User: A tyrosine sits among acidic and hydrophobic residues on a helical face of my target, a DUF3839 domain-containing protein from Salmonella enterica.

Target: MTRNTIMKVNAAIRWHQQGEALKNNLENIACQCCDEDKEGDVYEIAMLIDHVNNGKKLKQIKLTLPGFAK

Starting nanobody: DVQLQESGGGLVQAGGSLRLSCAASGSSGPFALQGWWRQAPGKEREFVARIFLAGGIHLADSVKGRFTISIDSAENTLALQMNRLKPEDTAVYYCFAFRGGRYWGQGTQVTVSS

This is the structural model for those sequences.
């Protein structure tokens, strides 16, 4: 996932705790990725939705330091 | 273990309508997302529409206002209603679903003549 997408996902995990509200926010983030031509991020978010559907809790995703990115 | 089968393709005149359906078998749980892609001869496969489990919908700009994606809960089938068809909509339309990975149907031909 791109850094911006990870930040949005982490915010959703932190604020919505888990469950149905988390899934709704993950879907909103995935829809934004569709509009931004971030198709790979859509499928990575879909994997997270699968985990929530299977009763798994999501943890914060570590951000890689951008020492060489951009 | 998931098989997807499209139906409803065919030949239609410009301005006409078609409704595509997709049935899933071998599945024992919900898909995180489902949708439609299309491929015209000599072109790359392109996104058309998707619907997420909680009901979020995304449509390609080229089909907004003309196409509607839905899930028929009675039949448990994915549908694509295509209105005001243009020759540019001519393609093989693929059903797709996501659960732990991507699953594709075999495709159905849609041909729009002027």
């Amino acid at each position: 996932m791109t850094r911006n997408t990870i930040m949005k996902v982490n915010a959703a995990i932190r604020w919505h705790q888990q469950g149905e509200a988390l899934k709704n926010n993950l879907e909103n983030i995935a829809c934004q990725c569709c509009d931004e031509d971030k198709e790979g991020d859509v499928y990575e978010i879909a994997m997270l939705i699968d985990h929530v559907n299977n009763g798994k809790k999501l943890k914060q995703i570590k951000l890689t330091l951008p020492g060489f990115a951009k | 273990d998931v098989q997807l089968q499209e139906s409803g393709g065919g030949l239609v005149q410009a301005g006409g309508s078609l409704r595509l359906s997709c049935a899933a078998s071998g599945s024992s749980g919900p898909f995180a997302l489902q949708g439609w892609w299309r491929q015209a001869p000599g072109k790359e496969r392109e996104f058309v529409a998707r619907i997420f489990l909680a009901g979020g919908i995304h449509l390609a700009d080229s089909v907004k206002g003309r196409f509607t994606i839905s899930i028929d809960s009675a039949e448990n089938t994915l549908a694509l209603q295509m209105n005001r068809l243009k020759p540019e909509d001519t393609a093989v339309y693929y059903c797709f679903a996501f659960r732990g990975g991507r699953y594709w149907g075999q495709g159905t031909q849609v041909t729009v003549s002027s």

Model: That is the target's Y43; numbering runs sequentially along each chain, not by an antibody scheme. All structures and binding changes here are predictions rather than measurements.

User: What is the net effect on binding of A32I+L33R, in the nanobody's CDR1?

Model: The starting design has no reliable placement on the target, so neither original residue has assignable contacts. A net loss is predicted. The candidate cannot be placed either, leaving the cause unclear.

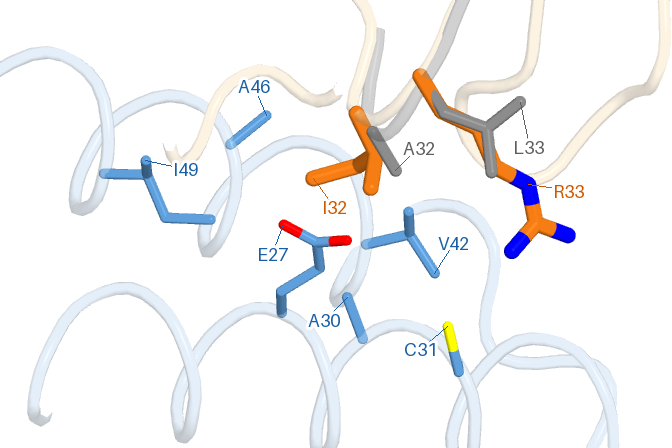
A32I+L33R near target E27, V42 and A46, the old binder overlaid on the new pose, with old side chains gray, new ones orange and target residues blue. Only one of the repeated predictions is pictured each time, with dashes for its possible hydrogen bonds; the text goes by what most predictions agree on, which may be fewer bonds.

User: How does F52I, in CDR2, affect recognition of the target?

Model: F52's partners are likewise unknown. Predicted recognition suffers, with no dependable structure to explain why.

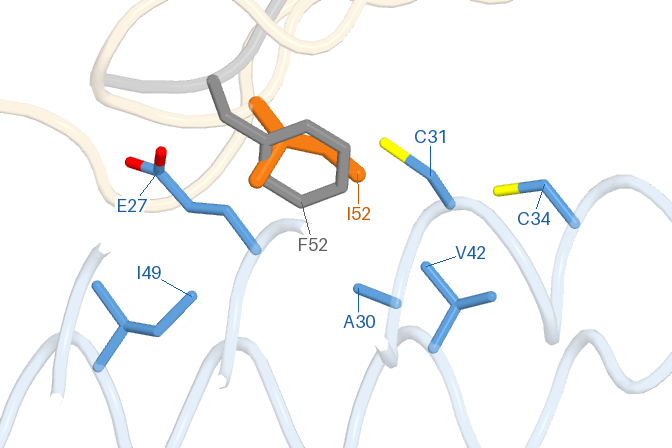
F52I beside target E27, A30 and C31.

User: Is A32Y+G56N predicted to bind more strongly?

Model: These CDR1 and CDR2 positions also lack assignable contacts. No, it appears to bind more weakly. Its placement stays uncertain, and neither mutation can be blamed alone.

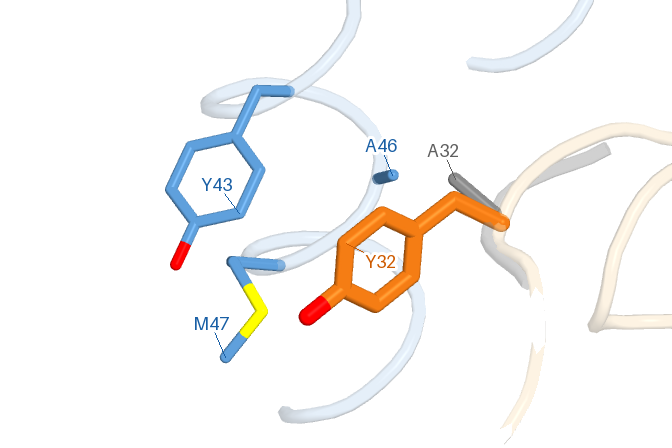
A32Y near target Y43, A46 and M47, the old binder overlaid on the new pose.

User: What is the net effect of L53G?

Model: What this CDR2 leucine touches is unresolved. A net gain in binding is predicted, making this the running best. The nanobody now has a credible pose, with G53's backbone hydrogen-bonding to target E27. Losing bulk or gaining flexibility may let the loop approach the helix.

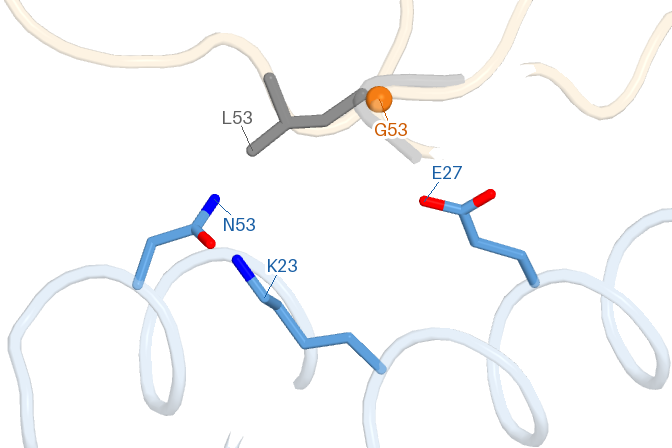
L53G with target K23, E27 and N53.

User: Could you explain how G56N alone affects recognition?

Model: G56 only grazes target E27 and C31. Predicted recognition improves, and the mutation stays. N56 rests against target E27 and hydrogen-bonds to it and N24, so its amide probably supplies polar contacts glycine cannot. The earlier candidate containing it also had A32Y and lacked L53G.

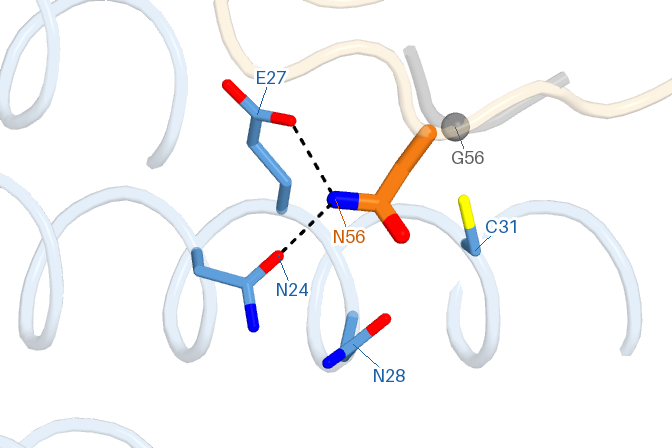
G56N beside target N24, E27, N28 and C31.

User: Is H58R predicted to strengthen binding?

Model: H58, in CDR2, lies against target C34 and hydrogen-bonds to D35. Yes, binding appears stronger, and R58 is carried forward. It contacts target C31 and C34 and forms a salt bridge with D35. A long, positive side chain plausibly suits this acidic spot.

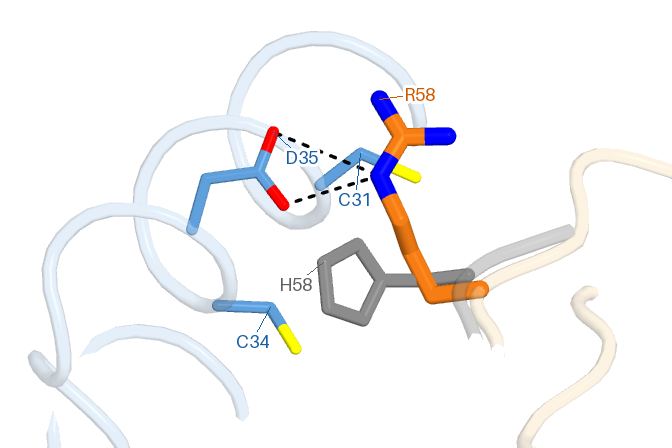
H58R beside target C31, C34 and D35.

User: What is the net effect of adding F98W+G101A, in CDR3?

Model: F98 covers target Y43, A46, M47 and D50, while G101 brushes M47. A large net loss in binding is predicted. W98 keeps those neighbours, now hydrogen-bonding to target D50, and A101 makes no lasting contact. Binder R102 gains a hydrogen bond to target Y43, while binder R58 leaves target C31. The larger ring may shift the interface, but the mutations are not separated.

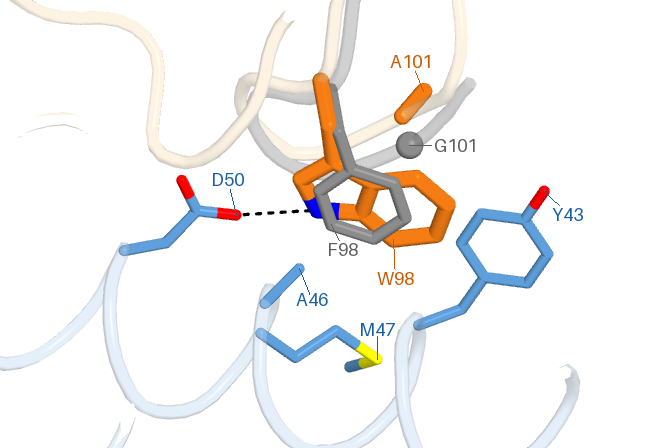
F98W+G101A with target Y43, A46, M47 and D50.

User: How does F52I affect recognition in the current running best?

Model: F52 now lies across target E27, A30 and C31. Predicted recognition suffers greatly, and no reliable pose remains. Branched isoleucine probably cannot replace the ring's broad surface.

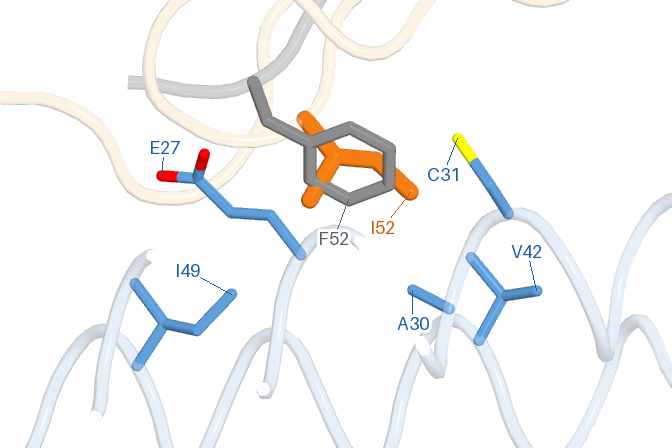
F52I near target E27, A30 and C31.

User: Is G101L predicted to bind more strongly?

Model: G101 only skims target M47. No, binding appears comparable, so glycine stays. L101 finds no stable partner, suggesting it adds little to the interface. Binder R58 gains packing against target D35, while binder F98 loses target D50.

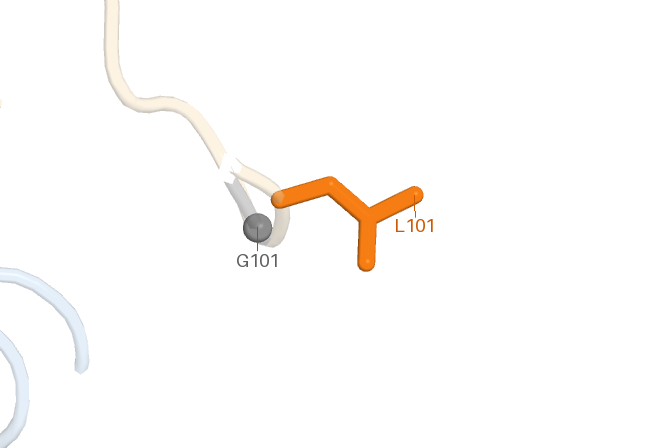
G101L, with no target residue close enough to draw.

User: What is the net effect of G29S+L33F, in CDR1?

Model: G29 has no consistent contact, and L33 leans on target Y43. A net gain in binding is predicted, and both mutations are kept. S29 stays unengaged, while F33 reaches target Y43 and A46. Binder F52 gains target I49, and binder W37 loses target E39. Wider hydrophobic contact may help, though neither mutation is isolated.

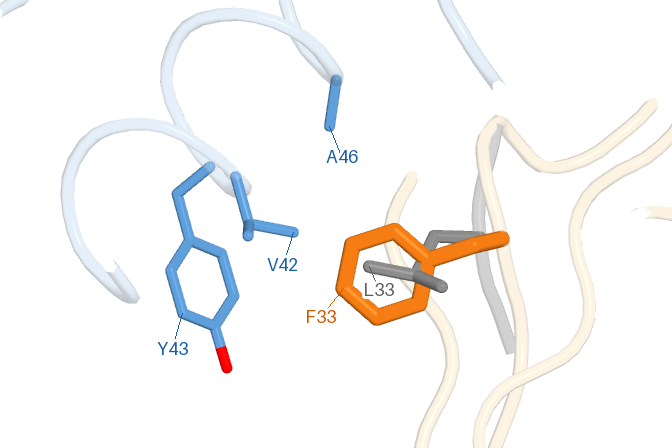
L33F beside target V42, Y43 and A46.

User: What does F33Y+N56H do to recognition?

Model: F33 touches target Y43 and A46; N56 hydrogen-bonds to target N24 and E27. Predicted recognition suffers. Y33 trades target Y43 for V42, and binder F96 also loses Y43. H56 contacts target N24, E27 and C31 but hydrogen-bonds only to E27. Either the lost packing or the missing bond could be responsible.

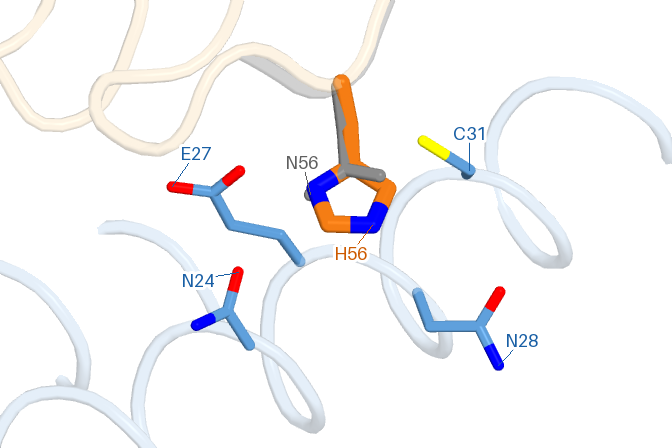
N56H beside target N24, E27, N28 and C31.

User: Is R50Y predicted to bind more strongly?

Model: R50, in CDR2, forms a salt bridge with target E39 and touches V42. No, it appears to bind far more weakly. Y50 meets target C34 instead; binder A54 gains target N24, and binder F52 loses target I49. The likely cost is the charge pair, which neutral tyrosine cannot supply.

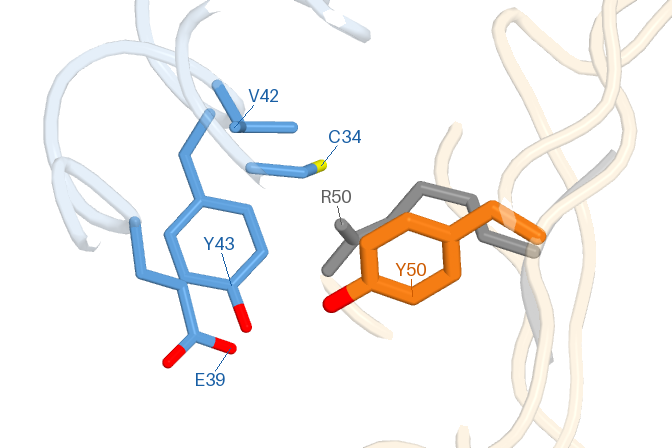
R50Y with target C34, E39, V42 and Y43.

User: What is the net effect of F33I+G100N?

Model: F33 sits against target Y43 and A46, and the backbone of CDR3's G100 hydrogen-bonds to target D50. A net gain in binding is predicted, giving a new running best. I33 touches only target A46, and N100 keeps the backbone bond. Binder W37 regains target E39, while binder R50 and F52 lose target V42 and I49, respectively. These contacts do not readily explain the gain.

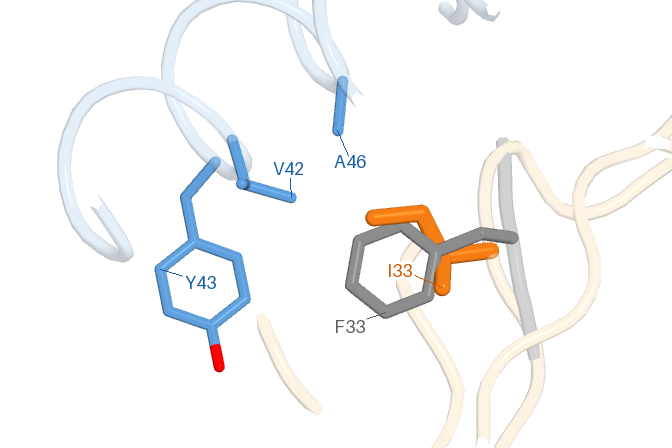
F33I beside target V42, Y43 and A46.

User: Can you help me understand how P30A affects recognition?

Model: P30, in CDR1, rests on target N53. Predicted recognition suffers badly, and the candidate has no trustworthy placement. Proline's rigidity may hold the loop in shape.

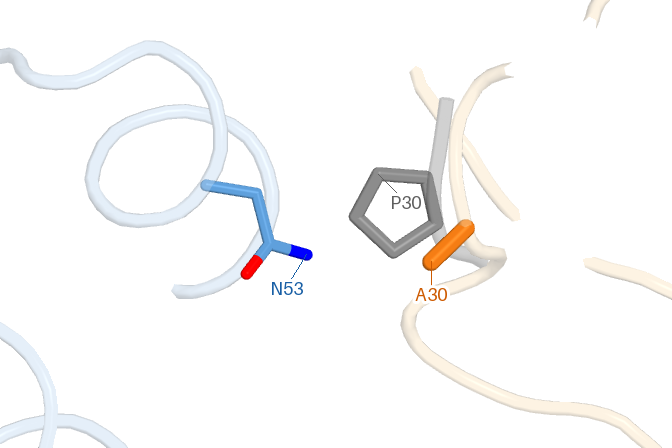
P30A near target N53, overlaid on the earlier pose.

User: Is R102V predicted to bind more strongly?

Model: R102, in CDR3, lies against target Y43. No, binding appears far weaker, and the pose becomes uncertain. Valine probably lacks the reach and flat, charged tip that let arginine engage an aromatic ring.

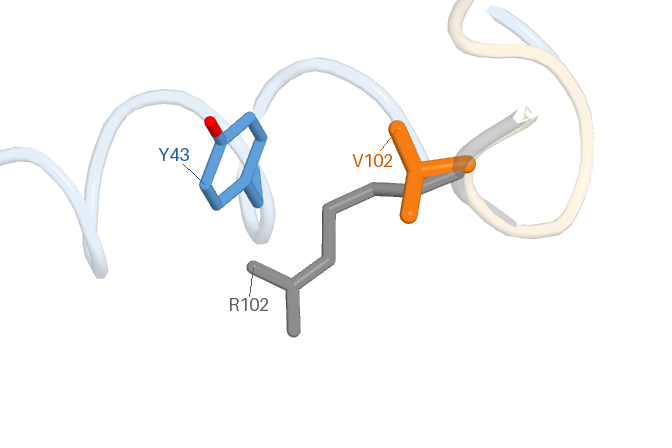
R102V near target Y43, overlaid on the earlier pose.

User: What is the net effect of A54E+R102G?

Model: In CDR2, A54's backbone hydrogen-bonds to target E27, while R102 contacts target Y43. A large net loss in binding is predicted, without a dependable pose. Glutamate may repel target E27, and glycine removes the side chain meeting Y43; either could contribute.

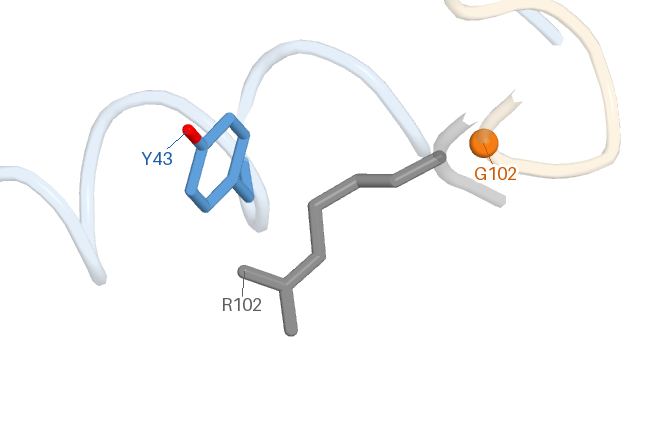
R102G near target Y43, overlaid on the earlier pose.

User: How does F31Y affect recognition?

Model: F31, in CDR1, makes only glancing contact with target N53. Predicted recognition suffers severely, and the nanobody cannot be placed reliably. That faint contact does not explain why an added hydroxyl costs so much.

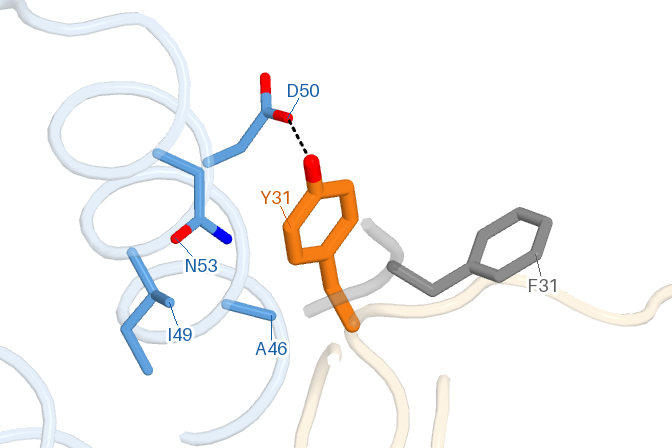
F31Y with target A46, I49, D50 and N53.

User: Is F52V+G55S predicted to bind more strongly?

Model: In CDR2, F52 spans target E27, A30 and C31, and G55 just brushes E27. No, binding appears much weaker, with no settled pose. Losing the ring is a plausible cause, as with F52I, though serine may contribute.

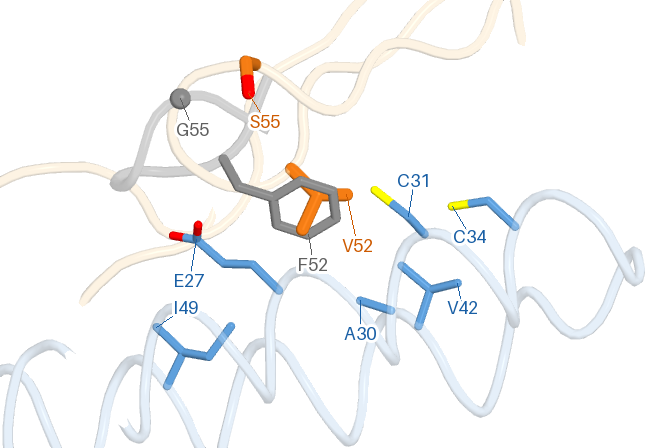
F52V+G55S near target E27, A30, C31 and C34.

User: What is the net effect of F52N?

Model: F52 covers that same target patch. A large net loss in binding is predicted, and new contacts cannot be assigned. Both polar and aliphatic replacements fare poorly, suggesting that the ring's size and shape matter.

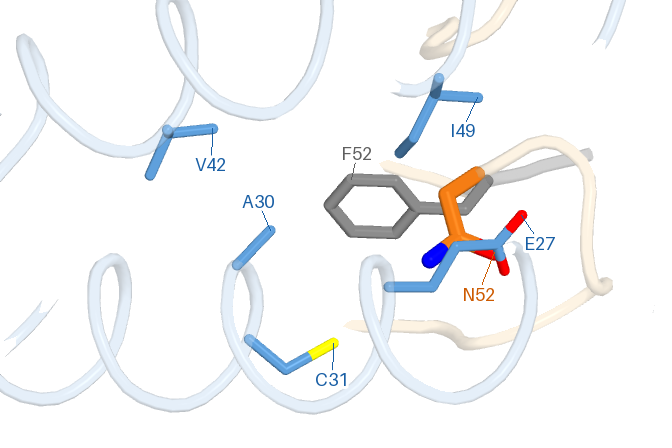
F52N near target E27, A30 and C31, overlaid on the earlier pose.

User: Which design is best overall?

Model: The one carrying G29S+L33I+L53G+G56N+H58R+G100N. It is predicted to bind far better than the start, with a confidently modelled interface.

Its sequence: DVQLQESGGGLVQAGGSLRLSCAASGSSSPFAIQGWWRQAPGKEREFVARIFGAGNIRLADSVKGRFTISIDSAENTLALQMNRLKPEDTAVYYCFAFRNGRYWGQGTQVTVSS

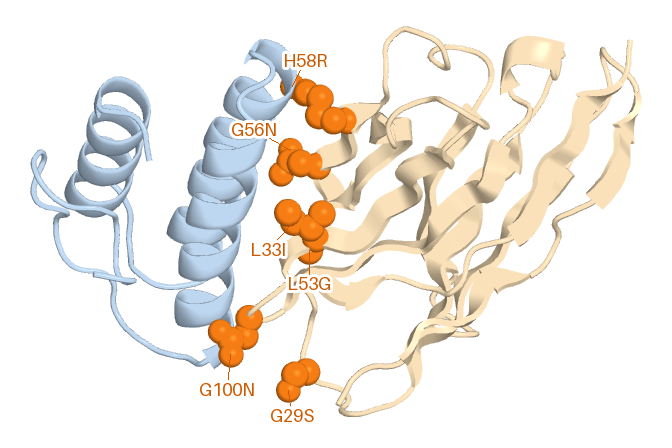
The final complex, target pale blue and binder pale orange, with side chains that differ from the start as orange spheres.

User: What does this target want from a binder?

Model: The predictions favor positive charges and hydrogen-bond donors facing its acidic residues. Binder R50 and R58 pair with target E39 and D35, respectively. Target E27 takes hydrogen bonds from binder N56 and the backbones of G53 and A54, with glycine preferred over leucine at 53. Target D50 meets the backbone of binder N100.

They also favor broad packing along the helices: an aromatic ring at binder position 52 over target E27, A30 and C31, and binder F96, F98 and R102 around target Y43. Binder A32 and I33 add hydrophobic contact at target A46, while framework W37 and F47 meet target E39 and C34.

They disfavor shrinking binder F52, giving up the arginines at 50 or 102, replacing P30 with alanine, or adding a hydroxyl to F31. Enlarging binder F98 is suspect, though seen only alongside another mutation, and leucine at 101 brings no predicted benefit.